Q: What is the target, and where is the site?

A: It is an HMA domain-containing protein from Bacteroidota. The site spans a helix, the loop leading into it and a neighbouring strand.

Q: Here is the target sequence: MKQMIINIPDMQSAHCQARVNNAVKEIDGVQIQNVEAGKIAISIASDNTKNEVVKAIEKAGYSVSSESSNNDSDCATGCCNN

And here is the starting antibody Fv: VH: QVQLQQSGAELVRPGTSVKISCKASGYFYRHIEIGWVKQRPGHGLEWIGDIRFGDGETNYNEKFKGKATLTADTSSSTAYMQLSSLTSEDSAVYFCATEYSNSAYWGQGTTLTVSS VL: DIQMTQSSSSFSVSLGDRTTITCKASEDIYSFLAWFQQKPGNAPRLLISGASRLQTGVPSRFSGSGSGKDYTLSITSLQTEDVATYYCQQSYDPVSTFGGGTKLEIK

Computed backbone of the complex, before any changes:
Amino acid sequence: MKQMIINIPDMQSAHCQARVNNAVKEIDGVQIQNVEAGKIAISIASDNTKNEVVKAIEKAGYSVSSESSNNDSDCATGCCNN
Amino acid sequence: QVQLQQSGAELVRPGTSVKISCKASGYFYRHIEIGWVKQRPGHGLEWIGDIRFGDGETNYNEKFKGKATLTADTSSSTAYMQLSSLTSEDSAVYFCATEYSNSAYWGQGTTLTVSS
Amino acid sequence: DIQMTQSSSSFSVSLGDRTTITCKASEDIYSFLAWFQQKPGNAPRLLISGASRLQTGVPSRFSGSGSGKDYTLSITSLQTEDVATYYCQQSYDPVSTFGGGTKLEIK
């Protein structure tokens, strides 16, 4: 089981957080640890599950900028925005 | 710090339309969501709808479909709410609000008075 | 629509006492609940988000709890500046809704 943070800059409001939460919580092998403005913390069973999570977030209309705040949390302003 | 500045109070006649603006400043991402809330004297808060900058996606309370039209100009960081076919029931204070970085920011409110 | 019910529309509390304000949703909202304070002539002020996340600058005498359909705002050691109307709001559904409000007074 692997824990990670996915950065979702456009997920700022509670509405957006709820929308992403609902898309992700239905995926087998995912536990949501925390949802807050701009990020979601999850526990996943495998790397295939990570790809499903990212796809579900994008299908819900949100852009993923990074899967880890430690490795790429510092995306320059502008490059994380469409 | 995020700030929301609303346009000034309006005194208008029944049957007309009005457009209220909400200018956002102090943020650096393009897809913020602006919500709109109605409060009549002696009544609680009513959510009208919201609009997301960038793609213009909207959600409306069914009660306000046909009454309120939400638009946004991402380049000027300004959201707009147009209220049509005004009646005395539309007399209220209208707020815009947004959430950013786990905080909430509200405009100062715009008082609309619909009077014959 | 998800209806939000605040069971008391108003009540009076003594200074320094603890009080609770309750909010019940018509269906599960998964802690996507906020608490606001509003004083006459002002915009609402966010106190609690996510059912229990205390906002920066809000005194620690405020706290939030609950899950599912049932949520509570707690105020300990009540102060005169806490005289206000308190609203809950769910944002789980795309159509957000507020509770009817609870007016808190000091006796």
């Amino acid at each position: 089981m692997k824990q990670m943070i996915i950065n979702i800059p456009d997920m700022q409001s509670a509405h957006c957080q709820a929308r992403v939460n609902n898309a992700v919580k239905e995926i087998d092998g995912v536990q949501i640890q925390n949802v807050e403005a701009g990020k979601i913390a999850i526990s996943i069973a495998s790397d295939n599950t990570k790809n499903e999570v990212v796809k579900a977030i994008e299908k819900a209309g949100y852009s993923v900028s990074s899967e880890s705040s430690n490795n790429d949390s510092d995306c320059a302003t502008g490059c994380c925005n469409n | 710090q995020v700030q929301l500045q609303q346009s000034g109070a309006e005194l208008v006649r029944p049957g007309t339309s009005v457009k209220i603006s909400c200018k956002a400043s102090g943020y650096f991402y393009r897809h913020i969501e602006i919500g709109w809330v109605k409060q009549r004297p002696g009544h609680g808060l009513e959510w009208i709808g919201d609009i997301r900058f960038g793609d213009g996606e909207t959600n409306y309370n069914e009660k306000f479909k046909g009454k309120a039209t939400l638009t946004a100009d991402t380049s000027s960081s300004t959201a707009y709410m147009q209220l049509s076919s005004l009646t005395s029931e539309d007399s209220a204070v209208y707020f815009c609000a947004t959430e950013y970085s786990n905080s909430a920011y509200w405009g100062q409110g715009t008082t609309l008075t619909v009077s014959s | 629509d998800i209806q939000m019910t605040q069971s008391s529309s108003s009540f009076s509390v003594s200074l320094g006492d603890r009080t609770t304000i309750t909010c019940k949703a018509s269906e599960d909202i998964y802690s996507f609940l906020a608490w606001f304070q509003q004083k006459p002539g002002n915009a609402p002020r966010l106190l609690i988000s996510g059912a229990s996340r205390l906002q920066t600058g809000v005194p620690s005498r405020f706290s939030g709890s609950g899950s599912g359909k049932d949520y509570t705002l707690s105020i300990t050691s009540l102060q005169t500046e806490d005289v206000a109307t308190y609203y809950c709001q769910q944002s789980y559904d795309p159509v957000s809704t507020f509770g009817g409000g609870t007016k808190l007074e000091i006796k």

How should I read the results?

A: All structures and binding outcomes here are predictions, with no affinity measurements behind them. Each mutant is compared with the template, the best design so far. Numbering is sequential along each chain; antibody residues are marked VH or VL, and unmarked residues are the target's.

Q: What does VL D93E do?

A: It is predicted to be tolerated, with no real gain, so the template stays. VL Asp93 in CDR-L3 only grazes His15, and the longer glutamate, with the same charge, does likewise.

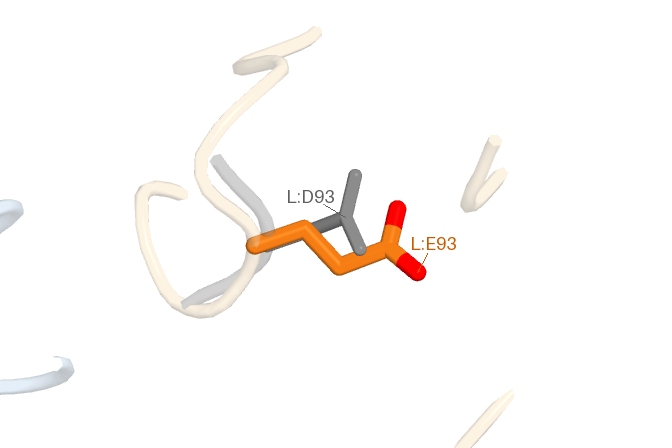
VL D93E with no target residue close enough to draw; close-ups show old side chains in gray, new ones in orange and target residues in blue. Each close-up shows one of several predicted models, with close polar atoms joined by dashes; the text follows the consensus of the predictions, so the two can differ.

Q: And VH E33A/D50L with VL S91R?

A: Computed binding goes down sharply. In the template, VH Glu33 hydrogen-bonds to Ser13, VH Asp50 brushes His15 and VL Ser91 rests against Ala14. The mutant cannot be placed reliably, so its contacts are unknown. Losing acidic groups or crowding Ala14 with arginine could each contribute.

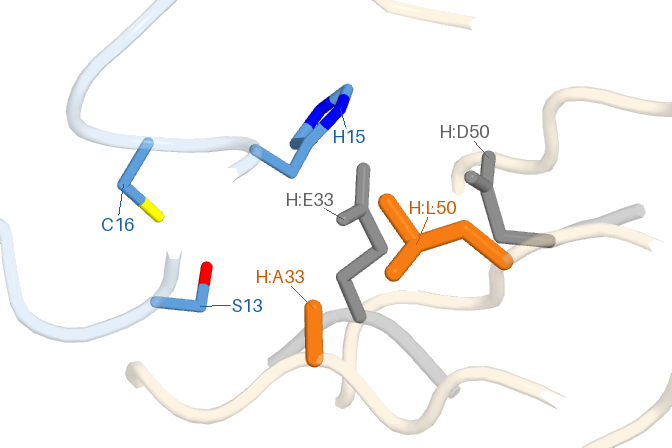
VH E33A/D50L with target Ser13, His15 and Cys16.

Q: What about VH H31K with VL F32V/R53F?

A: The set is predicted to be very damaging, and leaves the binding mode uncertain. It replaces VH His31 against Asp10, the VL Phe32 ring lying over Gln17, Ala18 and Asn21, and VL Arg53, which forms a salt bridge with Glu36. Valine covers less surface and phenylalanine cannot pair with an acid, but neither effect is isolated.

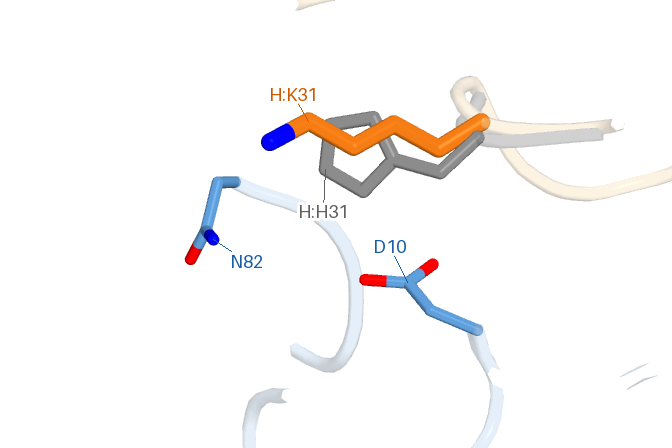
VH H31K with target Asp10 and Asn82.

Q: How does VH E33M/E57Y/Y100L fare?

A: It is expected to hurt, and no dependable pose emerges. The new side chains cannot reproduce the VH Glu33 hydrogen bond to Ser13, the VH Glu57 salt bridge with Arg19 or the aromatic packing of VH Tyr100 on Gln12. Their shares of the loss are unknown.

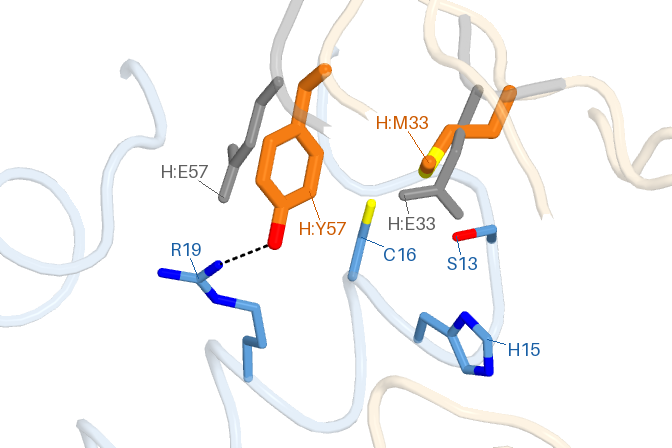
VH E33M/E57Y with target Ser13, His15, Cys16 and Arg19.

Q: What if VL Y30F removes a hydroxyl from CDR-L1?

A: Computed binding is about level, and the template is unchanged. The pose shifts, but either ring only skims Lys25, suggesting that the hydroxyl contributes little.

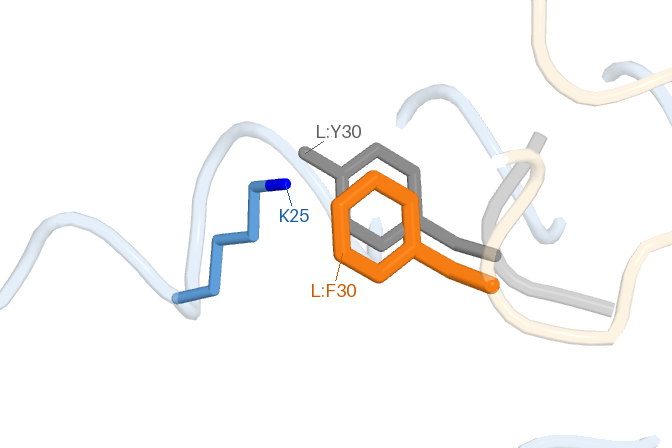
VL Y30F with target Lys25.

Q: And the combination VL Y30F/D93E/P94D?

A: The modelled interface improves, making this the new template. VL Phe30 and VL Glu93 remain peripheral. VL Pro94 offered His15 a backbone hydrogen bond, whereas VL Asp94 packs against His15, hydrogen-bonds to it and forms a salt bridge with Arg19. VH Asn102 also gains a hydrogen bond to Glu36. An acid suits that histidine and arginine, and the other edits were neutral alone, so the aspartate is a plausible cause, though it is not tested by itself.

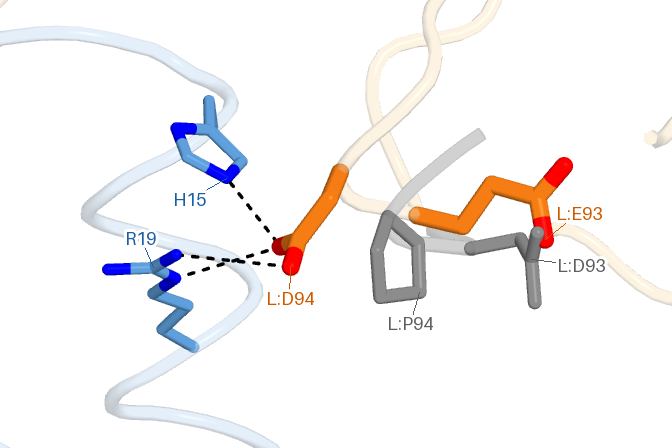
VL D93E/P94D with target His15 and Arg19.

Q: What happens next door with VL V95Y?

A: It is predicted to diminish binding and is dropped. VL Val95 has no lasting target contact, and tyrosine only just reaches His15. The VL Glu93 backbone gains a hydrogen bond to His15, but VH Glu33 and VL Asp94 lose theirs. The larger ring may disturb the arrangement around that histidine.

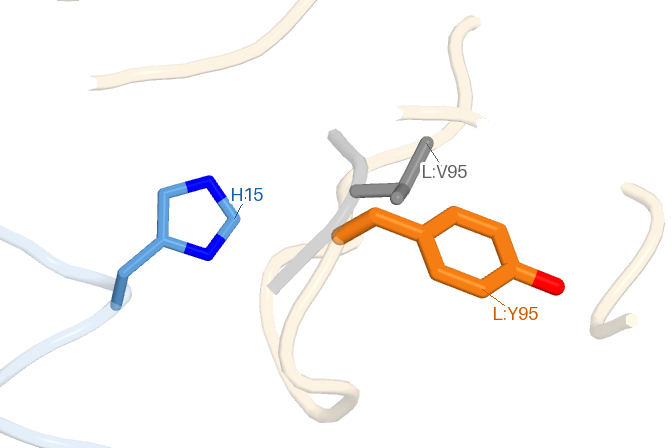
VL V95Y with target His15.

Q: How about VL F32I/A51N/Y92N?

A: The modelled interface deteriorates badly. VL Ile32 keeps the packing on Ala18 but loses Gln17 and Asn21. VL Tyr92 hydrogen-bonded to Asn22 and Lys25, while its replacement merely brushes Ala18 and Asn22. VL position 51 stays out of contact, and VH Glu33 loses its bond to His15. Reduced cover over the helix may be responsible, but no single edit can be blamed.

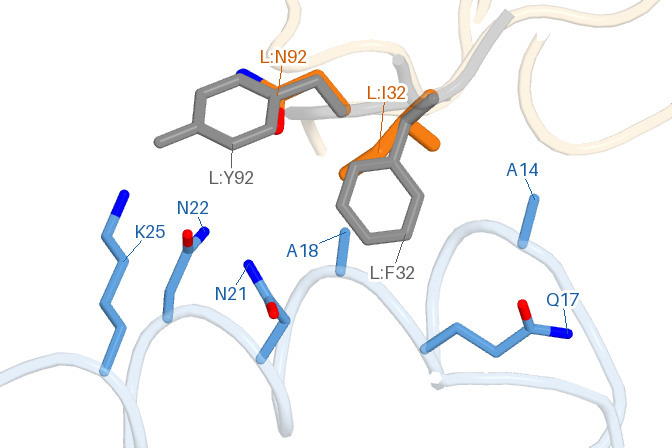
VL F32I/Y92N with target Gln17, Ala18, Asn21, Asn22 and Lys25.

Q: What does VH F28D do in CDR-H1?

A: It is predicted to be neutral and is not kept. VH Phe28 lies against Gly78 in the target's tail, with a hydrogen bond between their backbones; aspartate holds no steady contact. VH Arg52 also no longer sits near the like-charged Arg19. The tail contact may be dispensable.

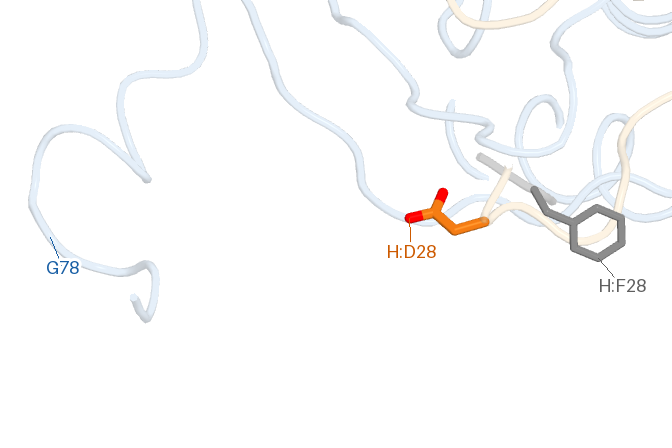
VH F28D with target Gly78.

Q: And VH N59Y with VL F30N/D94S?

A: Computed binding goes down. VH Tyr59 and VL Asn30 make only glancing contacts, like the residues they replace. VL Ser94 loses the aspartate's hydrogen bond to His15 and salt bridge with Arg19. The VH Glu33 bond to His15 and the VH Glu57 bridge to Arg19 go too, as does the close approach of VH Arg52 to Arg19. A weakened acidic network is a reasonable inference.

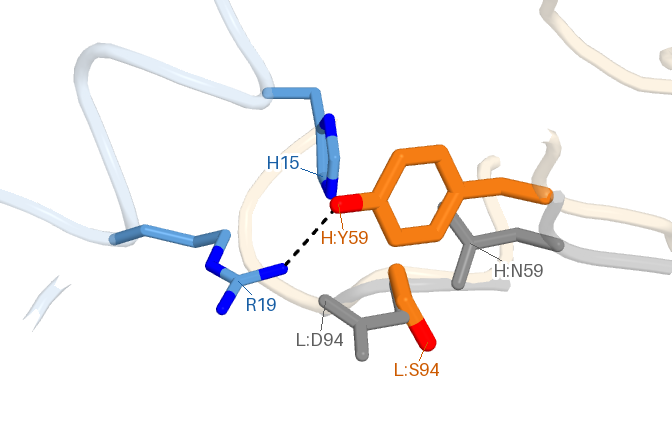
VL D94S and VH N59Y with target His15 and Arg19.

Q: What about VH F28I with VL F30Y/D94P?

A: This mutant is expected to hurt. VH Ile28 lets go of Gly78, VL Tyr30 still skims Lys25, and VH Glu33 gains packing on Cys16. The restored VL Pro94 only grazes His15 and has no charge for Arg19, which again points to the aspartate without isolating it.

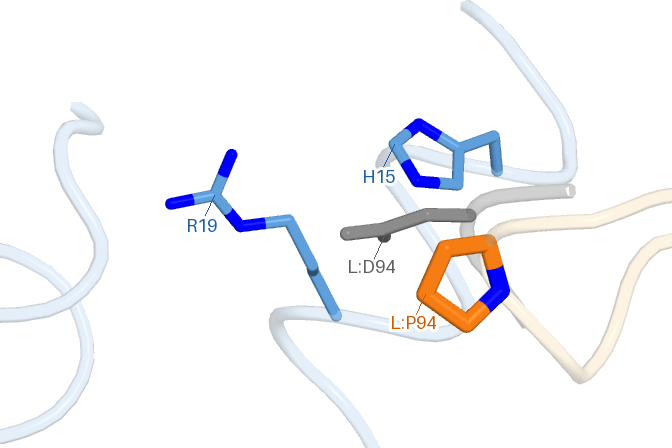
VL D94P with target His15 and Arg19.

Q: What does VL A51N do alone?

A: Computed binding hardly moves, so the template stands. Neither side chain at this CDR-L2 position stays in touch with the target.

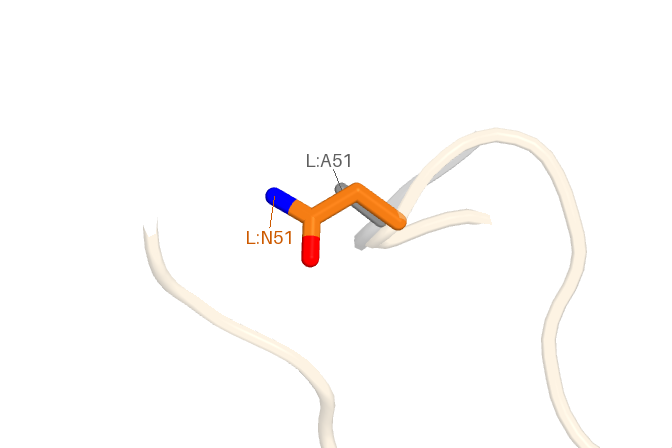
VL A51N, with no target residue near enough to draw.

Q: And VH F28I alone?

A: It is predicted to be tolerated, without an advantage worth keeping. The Gly78 contacts and the VL Tyr92 hydrogen bond to Asn22 disappear, while VH Tyr29 settles against Asp10. This supports the view that the tail matters little.

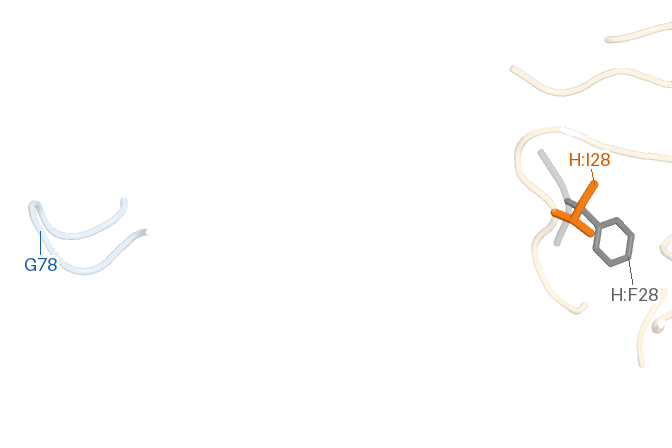
VH F28I with target Gly78.

Q: What if VH E57Q removes a charge from CDR-H2?

A: The modelled interface is about as good as before, and the template stays. Glutamine loses the salt bridge with Arg19, but VH Glu33 takes one up. At His15, a hydrogen bond from VH Asp50 and packing from VH Trp47 replace the bonds from VH Glu33 and VL Asp94. Neighbouring acids seem able to cover for one another.

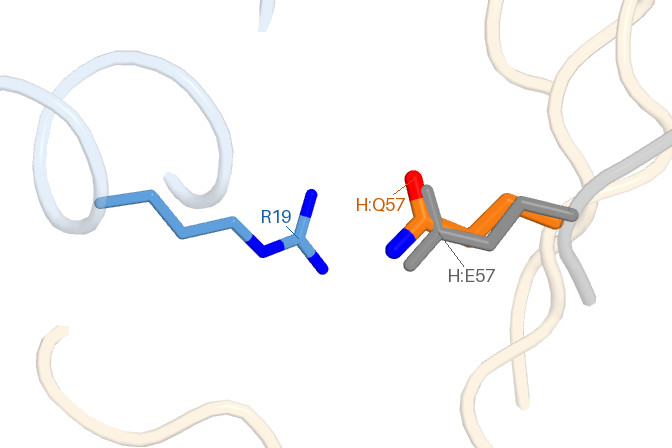
VH E57Q with target Arg19.

Q: How does VH Y100D with VL F30L/S91G fare?

A: It is predicted to be severely damaging, with no trustworthy placement. The edits remove the VH Tyr100 ring from Gln12, the VL Ser91 side chain from Ala14 and the peripheral VL Phe30 ring near Lys25. Lost packing or a floppier CDR-L3 might explain it.

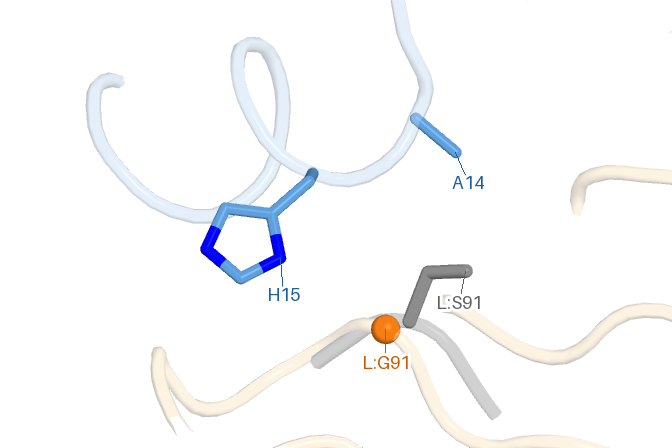
VL S91G with target Ala14 and His15.

Q: And VH F28Y/H31I/E99K?

A: Computed binding falls steeply, and the pose is unresolved. In the template, VH Phe28 meets Gly78, VH His31 hydrogen-bonds to Asp10, and VH Glu99 lies against Ser13 while bonding to the Ala14 backbone. The isoleucine side chain cannot hydrogen-bond, and lysine cannot accept a bond from a backbone amide as glutamate can. Either could matter.

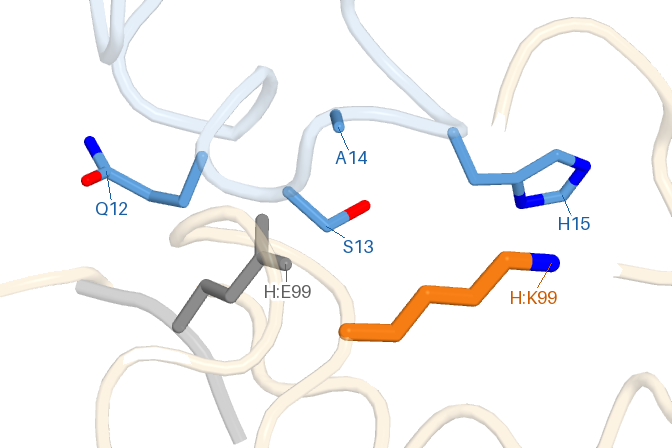
VH E99K with target Gln12, Ser13, Ala14 and His15.

Q: What does VL Y92N do alone?

A: It is predicted to boost binding and becomes the template. Asparagine keeps the hydrogen bond to Asn22, while giving up tyrosine's packing there and its bond to Lys25. The contacts alone do not explain the gain. Since VL A51N was neutral, the earlier loss with VL F32I/A51N/Y92N probably reflects VL F32I or the combination.

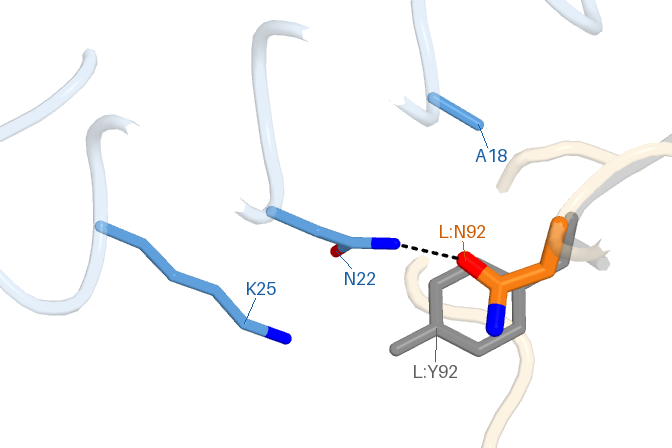
VL Y92N with target Ala18, Asn22 and Lys25.

Q: Which design is best overall?

A: The one carrying VL Y30F/Y92N/D93E/P94D, with VH unchanged. Its predicted binding is far better than the start's, and its modelled interface is moderately confident.

Its sequence is: VH: QVQLQQSGAELVRPGTSVKISCKASGYFYRHIEIGWVKQRPGHGLEWIGDIRFGDGETNYNEKFKGKATLTADTSSSTAYMQLSSLTSEDSAVYFCATEYSNSAYWGQGTTLTVSS VL: DIQMTQSSSSFSVSLGDRTTITCKASEDIFSFLAWFQQKPGNAPRLLISGASRLQTGVPSRFSGSGSGKDYTLSITSLQTEDVATYYCQQSNEDVSTFGGGTKLEIK

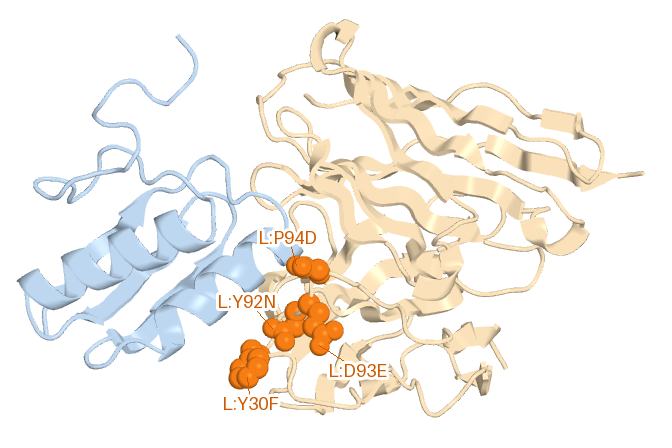
The final complex, with the target pale blue, the binder pale orange and side chains that differ from the start as orange spheres.

Q: What does this target want from a binder?

A: The predictions favor acidic side chains around His15 and Arg19, notably VL Asp94, supported by VH Glu33 and the replaceable VH Glu57. Along the helix, they favor the aromatic VL Phe32, the small VL Ser91 at Ala14 and a compact amide, VL Asn92, at Asn22.

The best model also holds Asp10 to Ala14 through VH His31, VH Glu99, VH Tyr100 and VH Ser101, and reaches Glu36 through VH Asn102 and VL Arg53. These polar and aromatic contacts look worth preserving, though none is tested singly. VH position 28 and VL positions 30, 51 and 93 accept the single edits tried. The predictions argue against a bulky ring at VL position 95 and, from combined edits only, against shrinking VL Phe32, removing the VL Asp94 charge or replacing several core contacts at once.